Target, a DUF1353 domain-containing protein: MECISYKKGYKYQLVETYTVEIPITPETDISSPSEFITLTSDGFLSIKKGYAWDGPSGPTIDTCNFMRGSLVHDALYQLMREKLLDNDPTRDLADRLLQKMCKEDGMSSIRAWWVYKGLRIGGDPAAHPDNRRPVIRAPKGCKENT

Starting antibody Fv: VH: QVQLVQSGAEVKKPGSSVKVSCKASGYSFTRGTIHWVRQAPGQGLEWMGWIFALYDLIQYNEKFKGRVTITADKSTSTAYMELSSLRSEDTAVYYCARQLGNVEYWGQGTTVTVSS VL: DIQMTQSPSSLSASVGDRVTITCKASQNIRSRLAWYQQKPGKAPKSLISSASRLQSGVPSRFSGSGSGTDFTLTISSLQPEDFATYFCQQYYTYPYTFGQGTKVEIK

Structure prediction before any mutation:
């Protein structure tokens, strides 16, 4: 039986590098394993062209005022999943930053608040190292040779 | 040249409020965080909170919960700290400080005296 | 809250002496520790961040070391302008907290 290995794709891909200062500062400069995400000890987050993500989490409609915040938030959650940032207090700051960025981009205060609250209730599993996307093997019955 | 200039000394009665200003110049106001730190006479330093003005993101010391409000006005490049329900133990010098890269800048301090 | 304990509380030393000030955190703060200098009537001045990173414009006679719970500020050759009170500060977790200070007096 011939087998393939693949991963599910992302909805969106960044076409220009985005850099922003945030109030989250690691002890030393960090880079994600793929090197798409860097965060300096001075709080400069850089997300390189080609970075892929699914947009906002949850059952909400992906609107333009949500996209920039969701990009930054996804990048920070990836750094936490990779154990490059501590989950606490970093997760709360990342969630609050998302709320603020969405409001700046035109999201209503009520909607932005509910986005934040949803992440406080359900967001910890998404930041946990065990939530990385799995490799999928097909057809059914295939096992990865190690 | 980066400068942080604070408002002048204040004398307040218990139960009132004080609002200290911190005007920044010489750098983009929205870069970095602005911290508020106080020092009571003969005592050490006490951190009160910070603001990240770019997104109006604020972190408070829980000790001051409900009594402190930290704000920023981007149009005037000024940060504010308001402390309400003043007590005699709030008598202190109040400092603002700004971290920009590997450099910290401090205001000159604002003396607040709470006495009846 | 993380308590920061400095020792000694004060010391007297001569110009040219090597001075060592210690700071102990009540729990592991990794290397998220800063050192400050404060002269009478003045705002604090940042000397060291990240336990050992010398701030811009600070003389090289100042150095910091340590990680975890035990930290040290060293002045390799004390100068007359180093008369001041020195504070450590943790910024690992909220609330940020300072040591009670070490007053350095020059004989």
């Amino acid at each position: 039986m011939e087998c393939i290995s693949y991963k599910k794709g992302y909805k969106y891909q960044l076409v220009e590098t985005y850099t922003v200062e945030i109030p989250i500062t690691p002890e030393t400069d960090i880079s994600s394993p793929s090197e798409f995400i860097t965060l300096t000890s001075d709080g400069f987050l850089s997300i390189k062209k080609g970075y892929a993500w699914d947009g906002p989490s949850g059952p909400t409609i992906d609107t333009c005022n949500f996209m920039r915040g969701s990009l930054v938030h996804d990048a920070l959650y990836q750094l936490m999943r990779e154990k490059l940032l501590d989950n606490d207090p970093t997760r709360d700051l990342a969630d609050r930053l998302l709320q603020k960025m969405c409001k700046e981009d035109g999201m209503s205060s009520i909607r932005a608040w509910w986005v934040y609250k949803g992440l406080r209730i359900g967001g910890d599993p998404a930041a946990h190292p065990d939530n990385r996307r799995p490799v999928i093997r097909a057809p059914k019955g295939c096992k990865e040779n190690t | 040249q980066v400068q942080l200039v604070q408002s002048g000394a204040e004398v307040k009665k218990p139960g009132s409020s004080v609002k200290v200003s911190c005007k920044a110049s010489g750098y983009s106001f929205t870069r970095g965080t602005i911290h508020w730190v106080r020092q009571a006479p003969g005592q050490g330093l006490e951190w009160m909170g910070w603001i990240f003005a770019l997104y109006d993101l604020i972190q408070y010391n829980e000790k001051f919960k409900g009594r402190v409000t930290i704000t920023a006005d981007k149009s005037t490049s000024t940060a504010y700290m308001e402390l309400s329900s003043l007590r005699s133990e709030d008598t202190a010098v109040y400092y603002c400080a700004r971290q920009l890269g590997n450099v910290e800048y401090w205001g000159q301090g604002t003396t607040v005296t709470v006495s009846s | 809250d993380i308590q920061m304990t400095q020792s000694p509380s004060s010391l007297s030393a001569s110009v040219g002496d090597r001075v060592t000030i210690t700071c102990k955190a009540s729990q592991n703060i990794r290397s998220r520790l800063a050192w400050y200098q404060q002269k009478p009537g003045k705002a604090p001045k940042s000397l060291i961040s990240s336990a050992s990173r010398l701030q811009s414009g600070v003389p090289s006679r100042f150095s910091g070391s340590g990680s975890g719970t035990d930290f040290t500020l060293t002045i390799s050759s004390l100068q007359p302008e180093d008369f001041a009170t020195y504070f450590c500060q943790q910024y690992y977790t909220y609330p940020y907290t300072f040591g009670q200070g070490t007053k350095v007096e020059i004989k």

Residues are numbered sequentially along each chain. Binder residues carry the prefix VH or VL, and unprefixed residues belong to the target. All structures and binding effects are computational predictions, not experimental measurements.

The site includes a strand and loop running from Val20 to Thr28, the nearby Phe44, and a helical surface bearing Arg68, Pro89, Leu93, Arg96, Leu97, Lys100, Met101 and Glu104. In the starting model, CDR-H2 spans the helical surface and the segment around Pro23, CDR-H1 meets Glu21 and Phe44, and VL reaches Thr25, Glu27, Asp86 and Pro89. Each candidate is built on and compared with the reference, the best design so far.

## Candidate 1: VH Ile58→Tyr

VH Ile58, in CDR-H2, hydrogen bonds to Arg96 through its backbone. With VH Ile58→Tyr included, the binder is predicted to track the reference closely, and the mutation is not kept. Tyrosine makes the same bond, which probably depends little on the side chain.

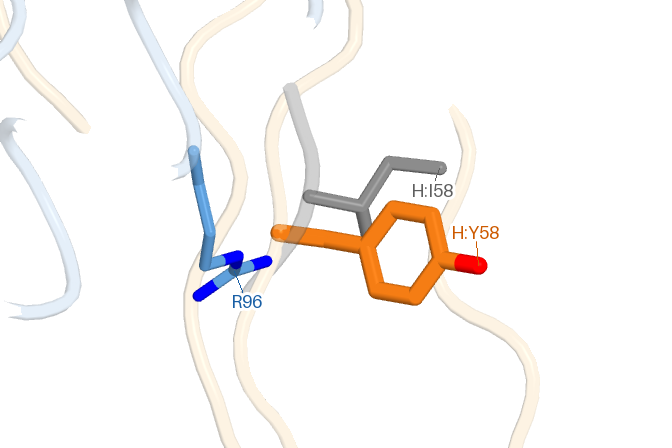
VH Ile58→Tyr beside Arg96, with the old side chain in gray, the new one in orange and the target in blue. Here and below, any dashes link polar atoms that lie close in one sampled model; some don't hold up in repeat predictions, and the text doesn't count them.

## Candidate 2: VH Tyr55→Gln

VH Tyr55, in CDR-H2, lies against Val20, Leu97, Lys100, Met101 and Glu104 and hydrogen bonds to Arg68. VH Tyr55→Gln is predicted to render the binder far less potent at binding the target, so the reference stands.

Glutamine retains only Leu97 among these partners and bonds to the Glu21 backbone. Contacts gained elsewhere with Asp42, Thr25 and Asp86 do not compensate. A flexible polar side chain is probably a poor substitute for an aromatic ring on this largely nonpolar patch.

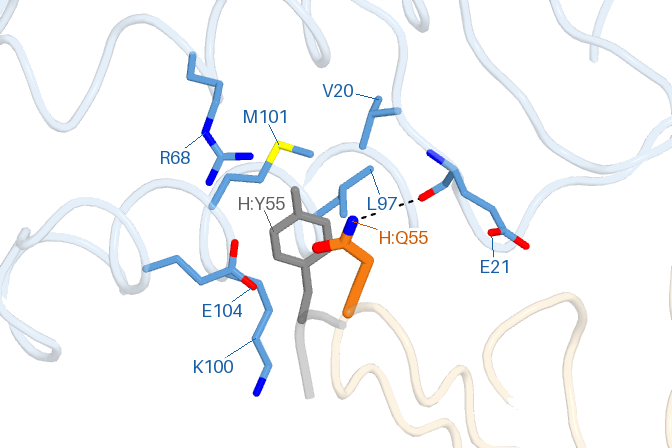
VH Tyr55→Gln among Val20, Glu21, Arg68, Leu97, Lys100, Met101 and Glu104.

## Candidate 3: VH Trp50→Asp

VH Trp50, in CDR-H2, rests on Pro23 and Leu93. VH Trp50→Asp lowers the computed affinity and is discarded. Aspartate finds no stable partner on the target, and VL Tyr94 loses its contact with Pro89. The short, charged side chain presumably cannot cover the hydrophobic surface that the indole buries.

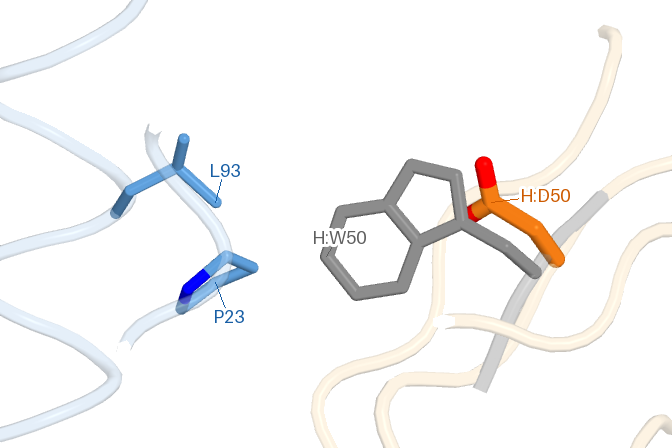
VH Trp50→Asp with Pro23 and Leu93.

## Candidate 4: VH Tyr55→Phe

This mutation removes the hydroxyl from VH Tyr55, which bonds to Arg68 and occupies the patch around Leu97. The prediction for VH Tyr55→Phe lists its effect on binding as favorable, and this candidate becomes the reference.

Phenylalanine stays against Val20, Leu97, Met101 and Glu104 but gives up Arg68 and Lys100. Elsewhere, VL Ser50 gains a hydrogen bond to Glu27, while VL Tyr92 and VL Thr93 engage Asp88. Together with the glutamine result, this suggests that the ring is what matters. The hydroxyl may cost more to strip of water than its hydrogen bond repays.

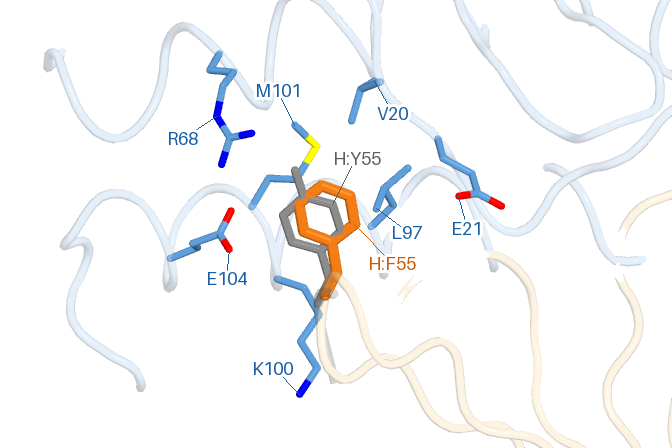
VH Tyr55→Phe among Val20, Glu21, Arg68, Leu97, Lys100, Met101 and Glu104.

## Candidate 5: VH Glu104→Leu

VH Glu104, in CDR-H3, has no persistent contact with the target. With VH Glu104→Leu included, the binder is expected to outbind the reference, and the mutation is carried forward alongside VH Tyr55→Phe.

Leucine has no persistent contact either. However, VH Gln99 and VH Asn102 gain hydrogen bonds to Thr25, while the VL contacts with Asp88 disappear. The benefit appears to be indirect: replacing the charged residue may settle CDR-H3 in a shape better matched to the target loop.

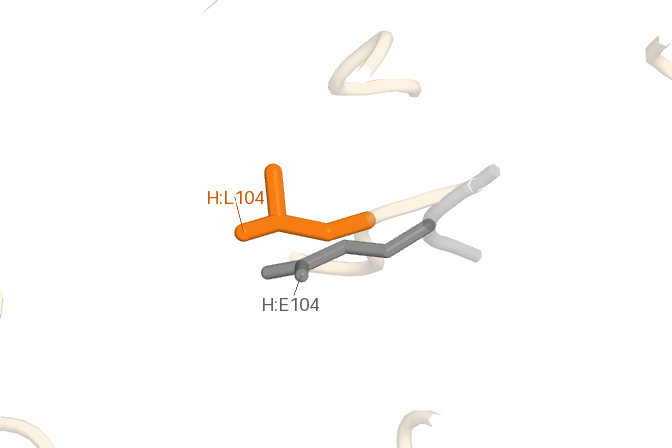
VH Glu104→Leu, with no target residue near enough to be drawn.

## Candidate 6: VH Phe52→Leu

VH Phe52, in CDR-H2, lies along Glu21, Ile22 and Pro23. VH Phe52→Leu is predicted to render the binder far less potent than the reference and is dropped. The variant cannot be placed reliably on the target, so its contacts are unknown. Since leucine is also hydrophobic, the size and flat face of the ring probably matter, consistent with the tendency of aromatic rings to stack on proline.

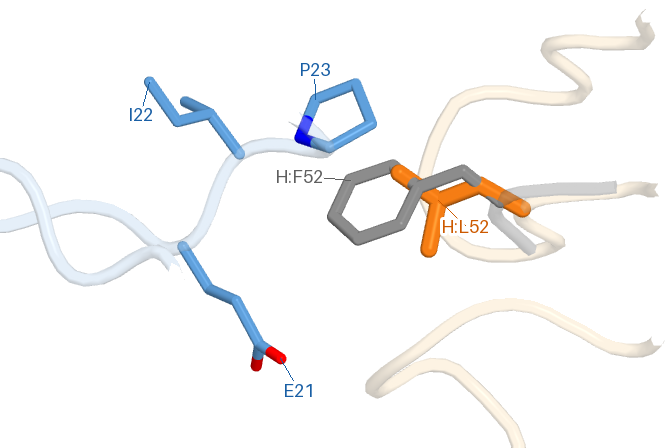
VH Phe52→Leu with Glu21, Ile22 and Pro23.

## Candidate 7: VH Asn102→Lys

VH Asn102, in CDR-H3, hydrogen bonds to the backbone of Thr25 and Pro26 and to the side chains of Thr25 and Glu27. VH Asn102→Lys leaves the modelled affinity about unchanged and is not adopted.

Lysine keeps the Thr25 backbone bond, lies against Thr25 and Glu27, and forms a salt bridge with the latter. VH Gln99 and VL Arg32 lose their bonds to Thr25, so the new charge pair may simply offset lost hydrogen bonds.

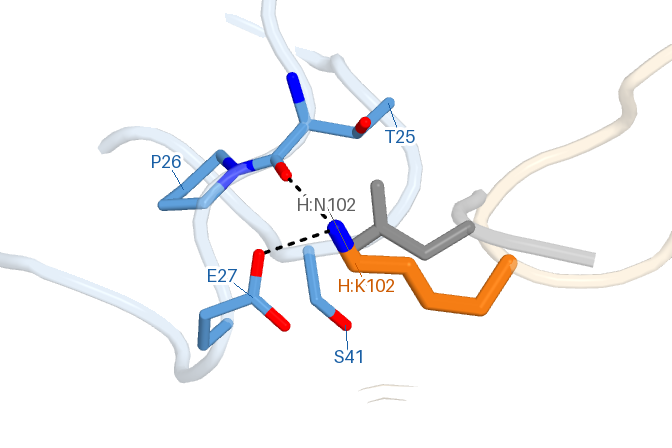
VH Asn102→Lys with Thr25, Pro26, Glu27 and Ser41.

## Candidate 8: VH Arg31→Lys

In the reference, VH Arg31 of CDR-H1 forms a salt bridge with Glu21 and leans on Phe44. The computed effect of VH Arg31→Lys on binding is essentially null, and arginine stays. Lysine only grazes Glu21, suggesting that the original contacts contribute little net stability.

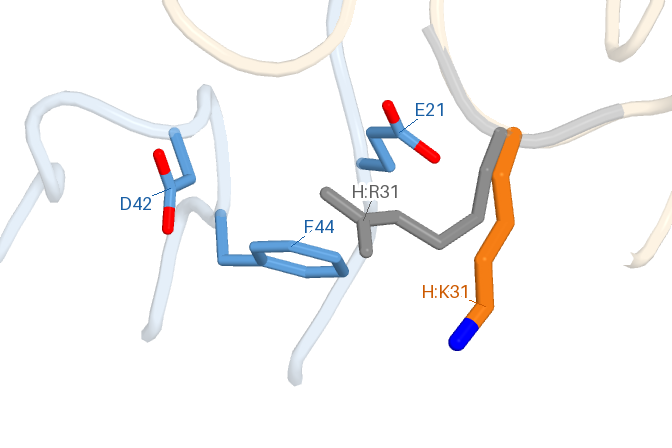
VH Arg31→Lys with Glu21, Asp42 and Phe44.

## Candidate 9: VL Tyr91→Phe

VL Tyr91, in CDR-L3, hydrogen bonds to Glu27. A binder carrying VL Tyr91→Phe is expected to stay level with the reference, which is retained.

Phenylalanine loses that bond and merely brushes Asn87. VL Arg32 loses its salt bridge to Glu27, VL Ser50 its bond to Glu27, and VH Asn102 its bond to the Thr25 backbone. New contacts from VH Gly101 to Thr25 and from VL Arg30 to Asp86 may compensate, implying an adaptable polar network.

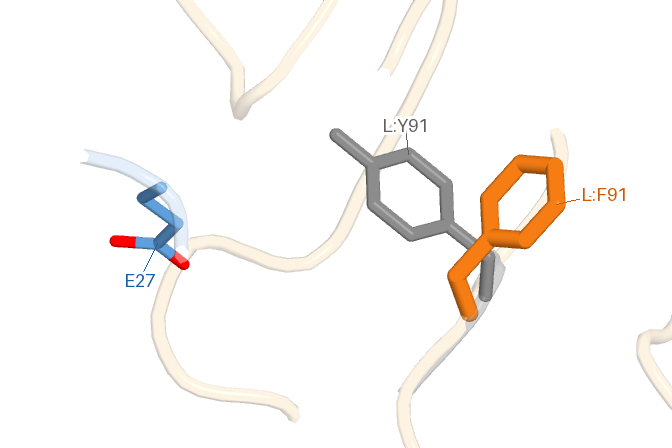
VL Tyr91→Phe beside Glu27.

## Candidate 10: VH Leu57→Glu

VH Leu57, in CDR-H2, sits against Leu93 and Arg96. VH Leu57→Glu is predicted to make binding far weaker and is rejected. No dependable binding arrangement emerges for the variant. Although Arg96 and Lys100 offer positive charges nearby, leucine probably covers nonpolar surface, including the hydrocarbon stem of Arg96, where burying a carboxylate would be costly.

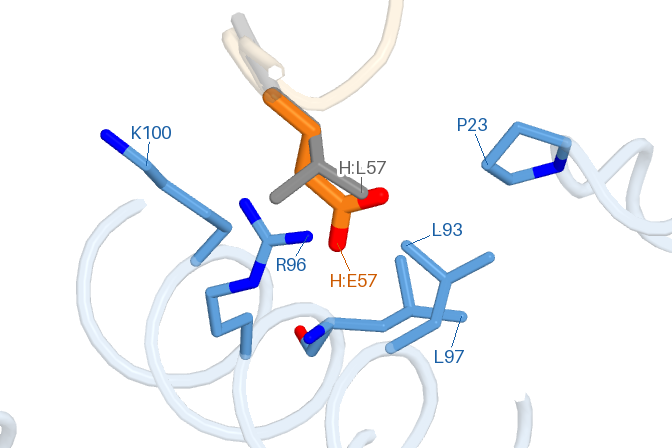
VH Leu57→Glu superimposed on the reference pose, with Pro23, Leu93, Arg96, Leu97 and Lys100.

## Candidate 11: VH Arg31→His

Here an imidazole ring replaces the VH Arg31 side chain that meets Glu21 and Phe44. VH Arg31→His keeps the predicted affinity roughly unchanged and is not retained. Histidine hydrogen bonds to Glu21 and lies against both residues. The similar results for arginine, lysine and histidine suggest that the salt bridge is dispensable.

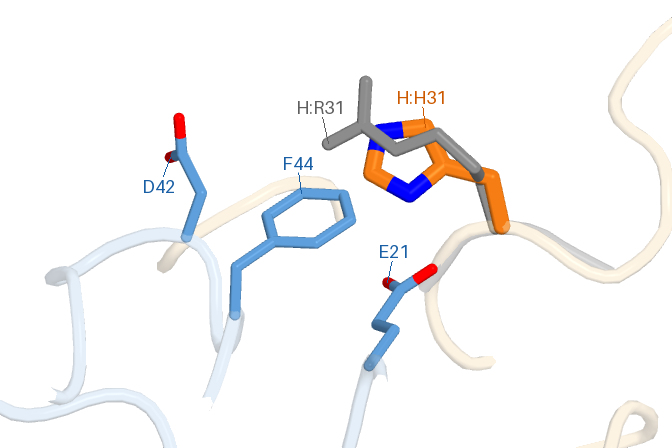
VH Arg31→His with Glu21, Asp42 and Phe44.

## Candidate 12: VL Tyr92→Phe

VL Tyr92, in CDR-L3, makes only glancing contact with Asp86 and Pro89. The prediction for VL Tyr92→Phe gives its effect on binding as negligible, and the reference stands. Phenylalanine skims the same residues, so the hydroxyl appears to do little here.

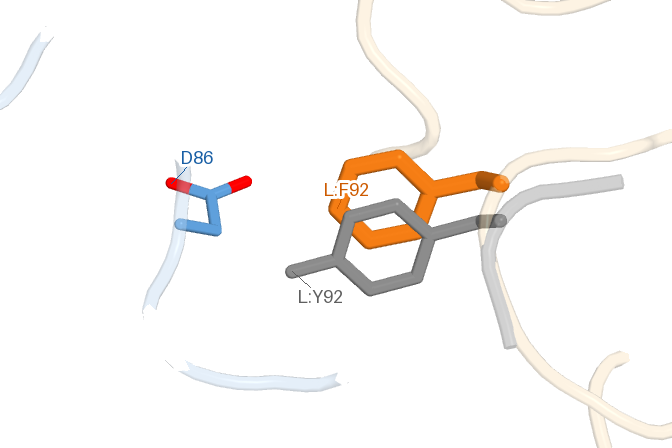
VL Tyr92→Phe near Asp86.

## Candidate 13: VL Arg53→Lys

VL Arg53, in CDR-L2, hydrogen bonds to the Glu27 backbone. With VL Arg53→Lys in place, modelled binding closely follows the reference, and the mutation is set aside. Lysine makes no lasting target contact. The lost bond is probably worth little because water can replace it.

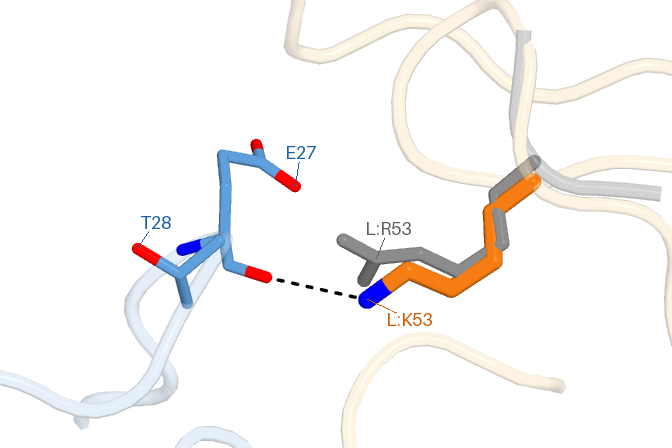
VL Arg53→Lys near Glu27 and Thr28.

## Candidate 14: VL Arg30→His

VL Arg30, in CDR-L1, forms a salt bridge with Asp86. VL Arg30→His is expected to leave the binder about as potent as the reference and is not kept. Histidine scarcely reaches Asp86. Solvent-exposed salt bridges often add little stability, which may explain this tolerance.

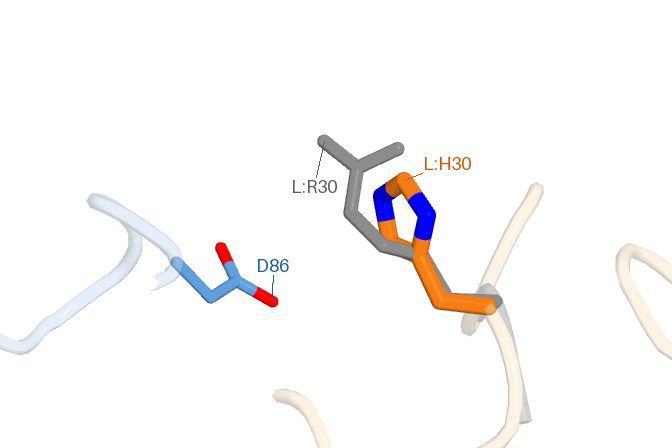
VL Arg30→His beside Asp86.

## Candidate 15: VL Ser31→Lys

VL Ser31, in CDR-L1, has marginal contact with Glu27. VL Ser31→Lys leaves the computed affinity much as it is, so serine remains. Lysine's contact is equally marginal, and its charge apparently is not positioned to pair with the glutamate.

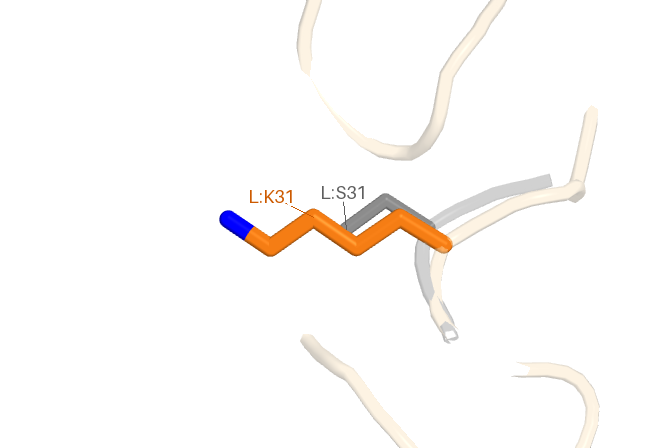
VL Ser31→Lys, with no target residue within drawing range.

## Candidate 16: VH Gly101→Lys

VH Gly101, in CDR-H3, lightly touches Thr25, Ser41 and Asp42. The predicted effect of VH Gly101→Lys on binding is close to null, and the reference is unchanged. Lysine bonds to Thr25 through its backbone and rests on Asp42, while VH Asn102 loses its bond to Pro26. There seems to be room for a long side chain, with gains and losses roughly cancelling.

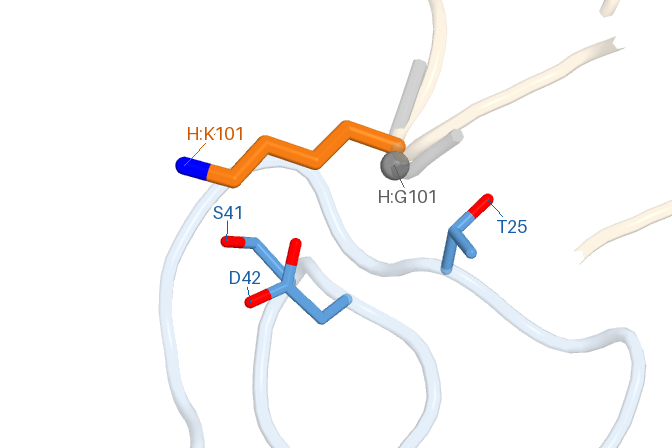
VH Gly101→Lys with Thr25, Ser41 and Asp42.

## Resulting design and target preferences

The best design overall is candidate 5, which carries VH Tyr55→Phe and VH Glu104→Leu. It is predicted to bind far better than the starting Fv, and its interface is modelled with confidence.

Final sequence: VH: QVQLVQSGAEVKKPGSSVKVSCKASGYSFTRGTIHWVRQAPGQGLEWMGWIFALFDLIQYNEKFKGRVTITADKSTSTAYMELSSLRSEDTAVYYCARQLGNVLYWGQGTTVTVSS VL: DIQMTQSPSSLSASVGDRVTITCKASQNIRSRLAWYQQKPGKAPKSLISSASRLQSGVPSRFSGSGSGTDFTLTISSLQPEDFATYFCQQYYTYPYTFGQGTKVEIK

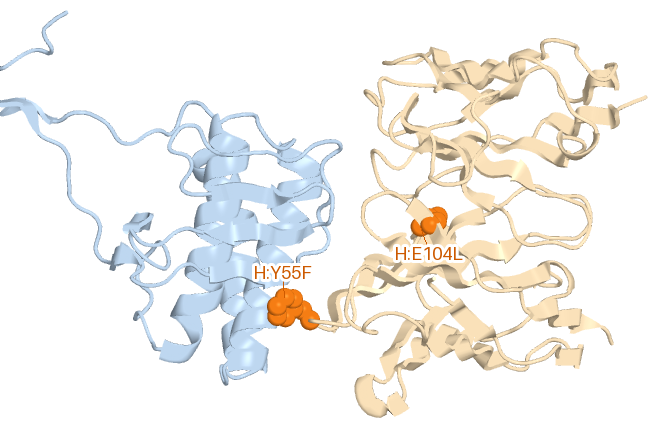
The whole final complex, with the target in pale blue, the binder in pale orange and the side chains of VH Phe55 and VH Leu104 as orange spheres.

The predictions favor a hydrophobic core supplied by CDR-H2. This means a large aromatic at VH 50 over Pro23 and Leu93, a flat ring at VH 52 along Glu21 to Pro23, and a nonpolar side chain at VH 57 against Leu93 and Arg96. At VH 55, facing Val20, Leu97 and Met101, phenylalanine is preferred to tyrosine. Backbone bonds from VH Gly32, VH Asp56 and VH Ile58 to Glu21, Lys100 and Arg96, respectively, border this core.

In CDR-H3, the predictions favor leucine over glutamate at VH 104, possibly because it helps the polar VH Gln99 and VH Asn102 reach Thr25. The polar rim around Glu21, Glu27 and Asp86 tolerates the substitutions tried, but adding lysines or removing hydroxyls there brings no clear predicted gain. The changes to avoid are those that replace a core aromatic with a smaller or polar side chain, or put an acidic residue at VH 50 or VH 57, even with basic target residues nearby.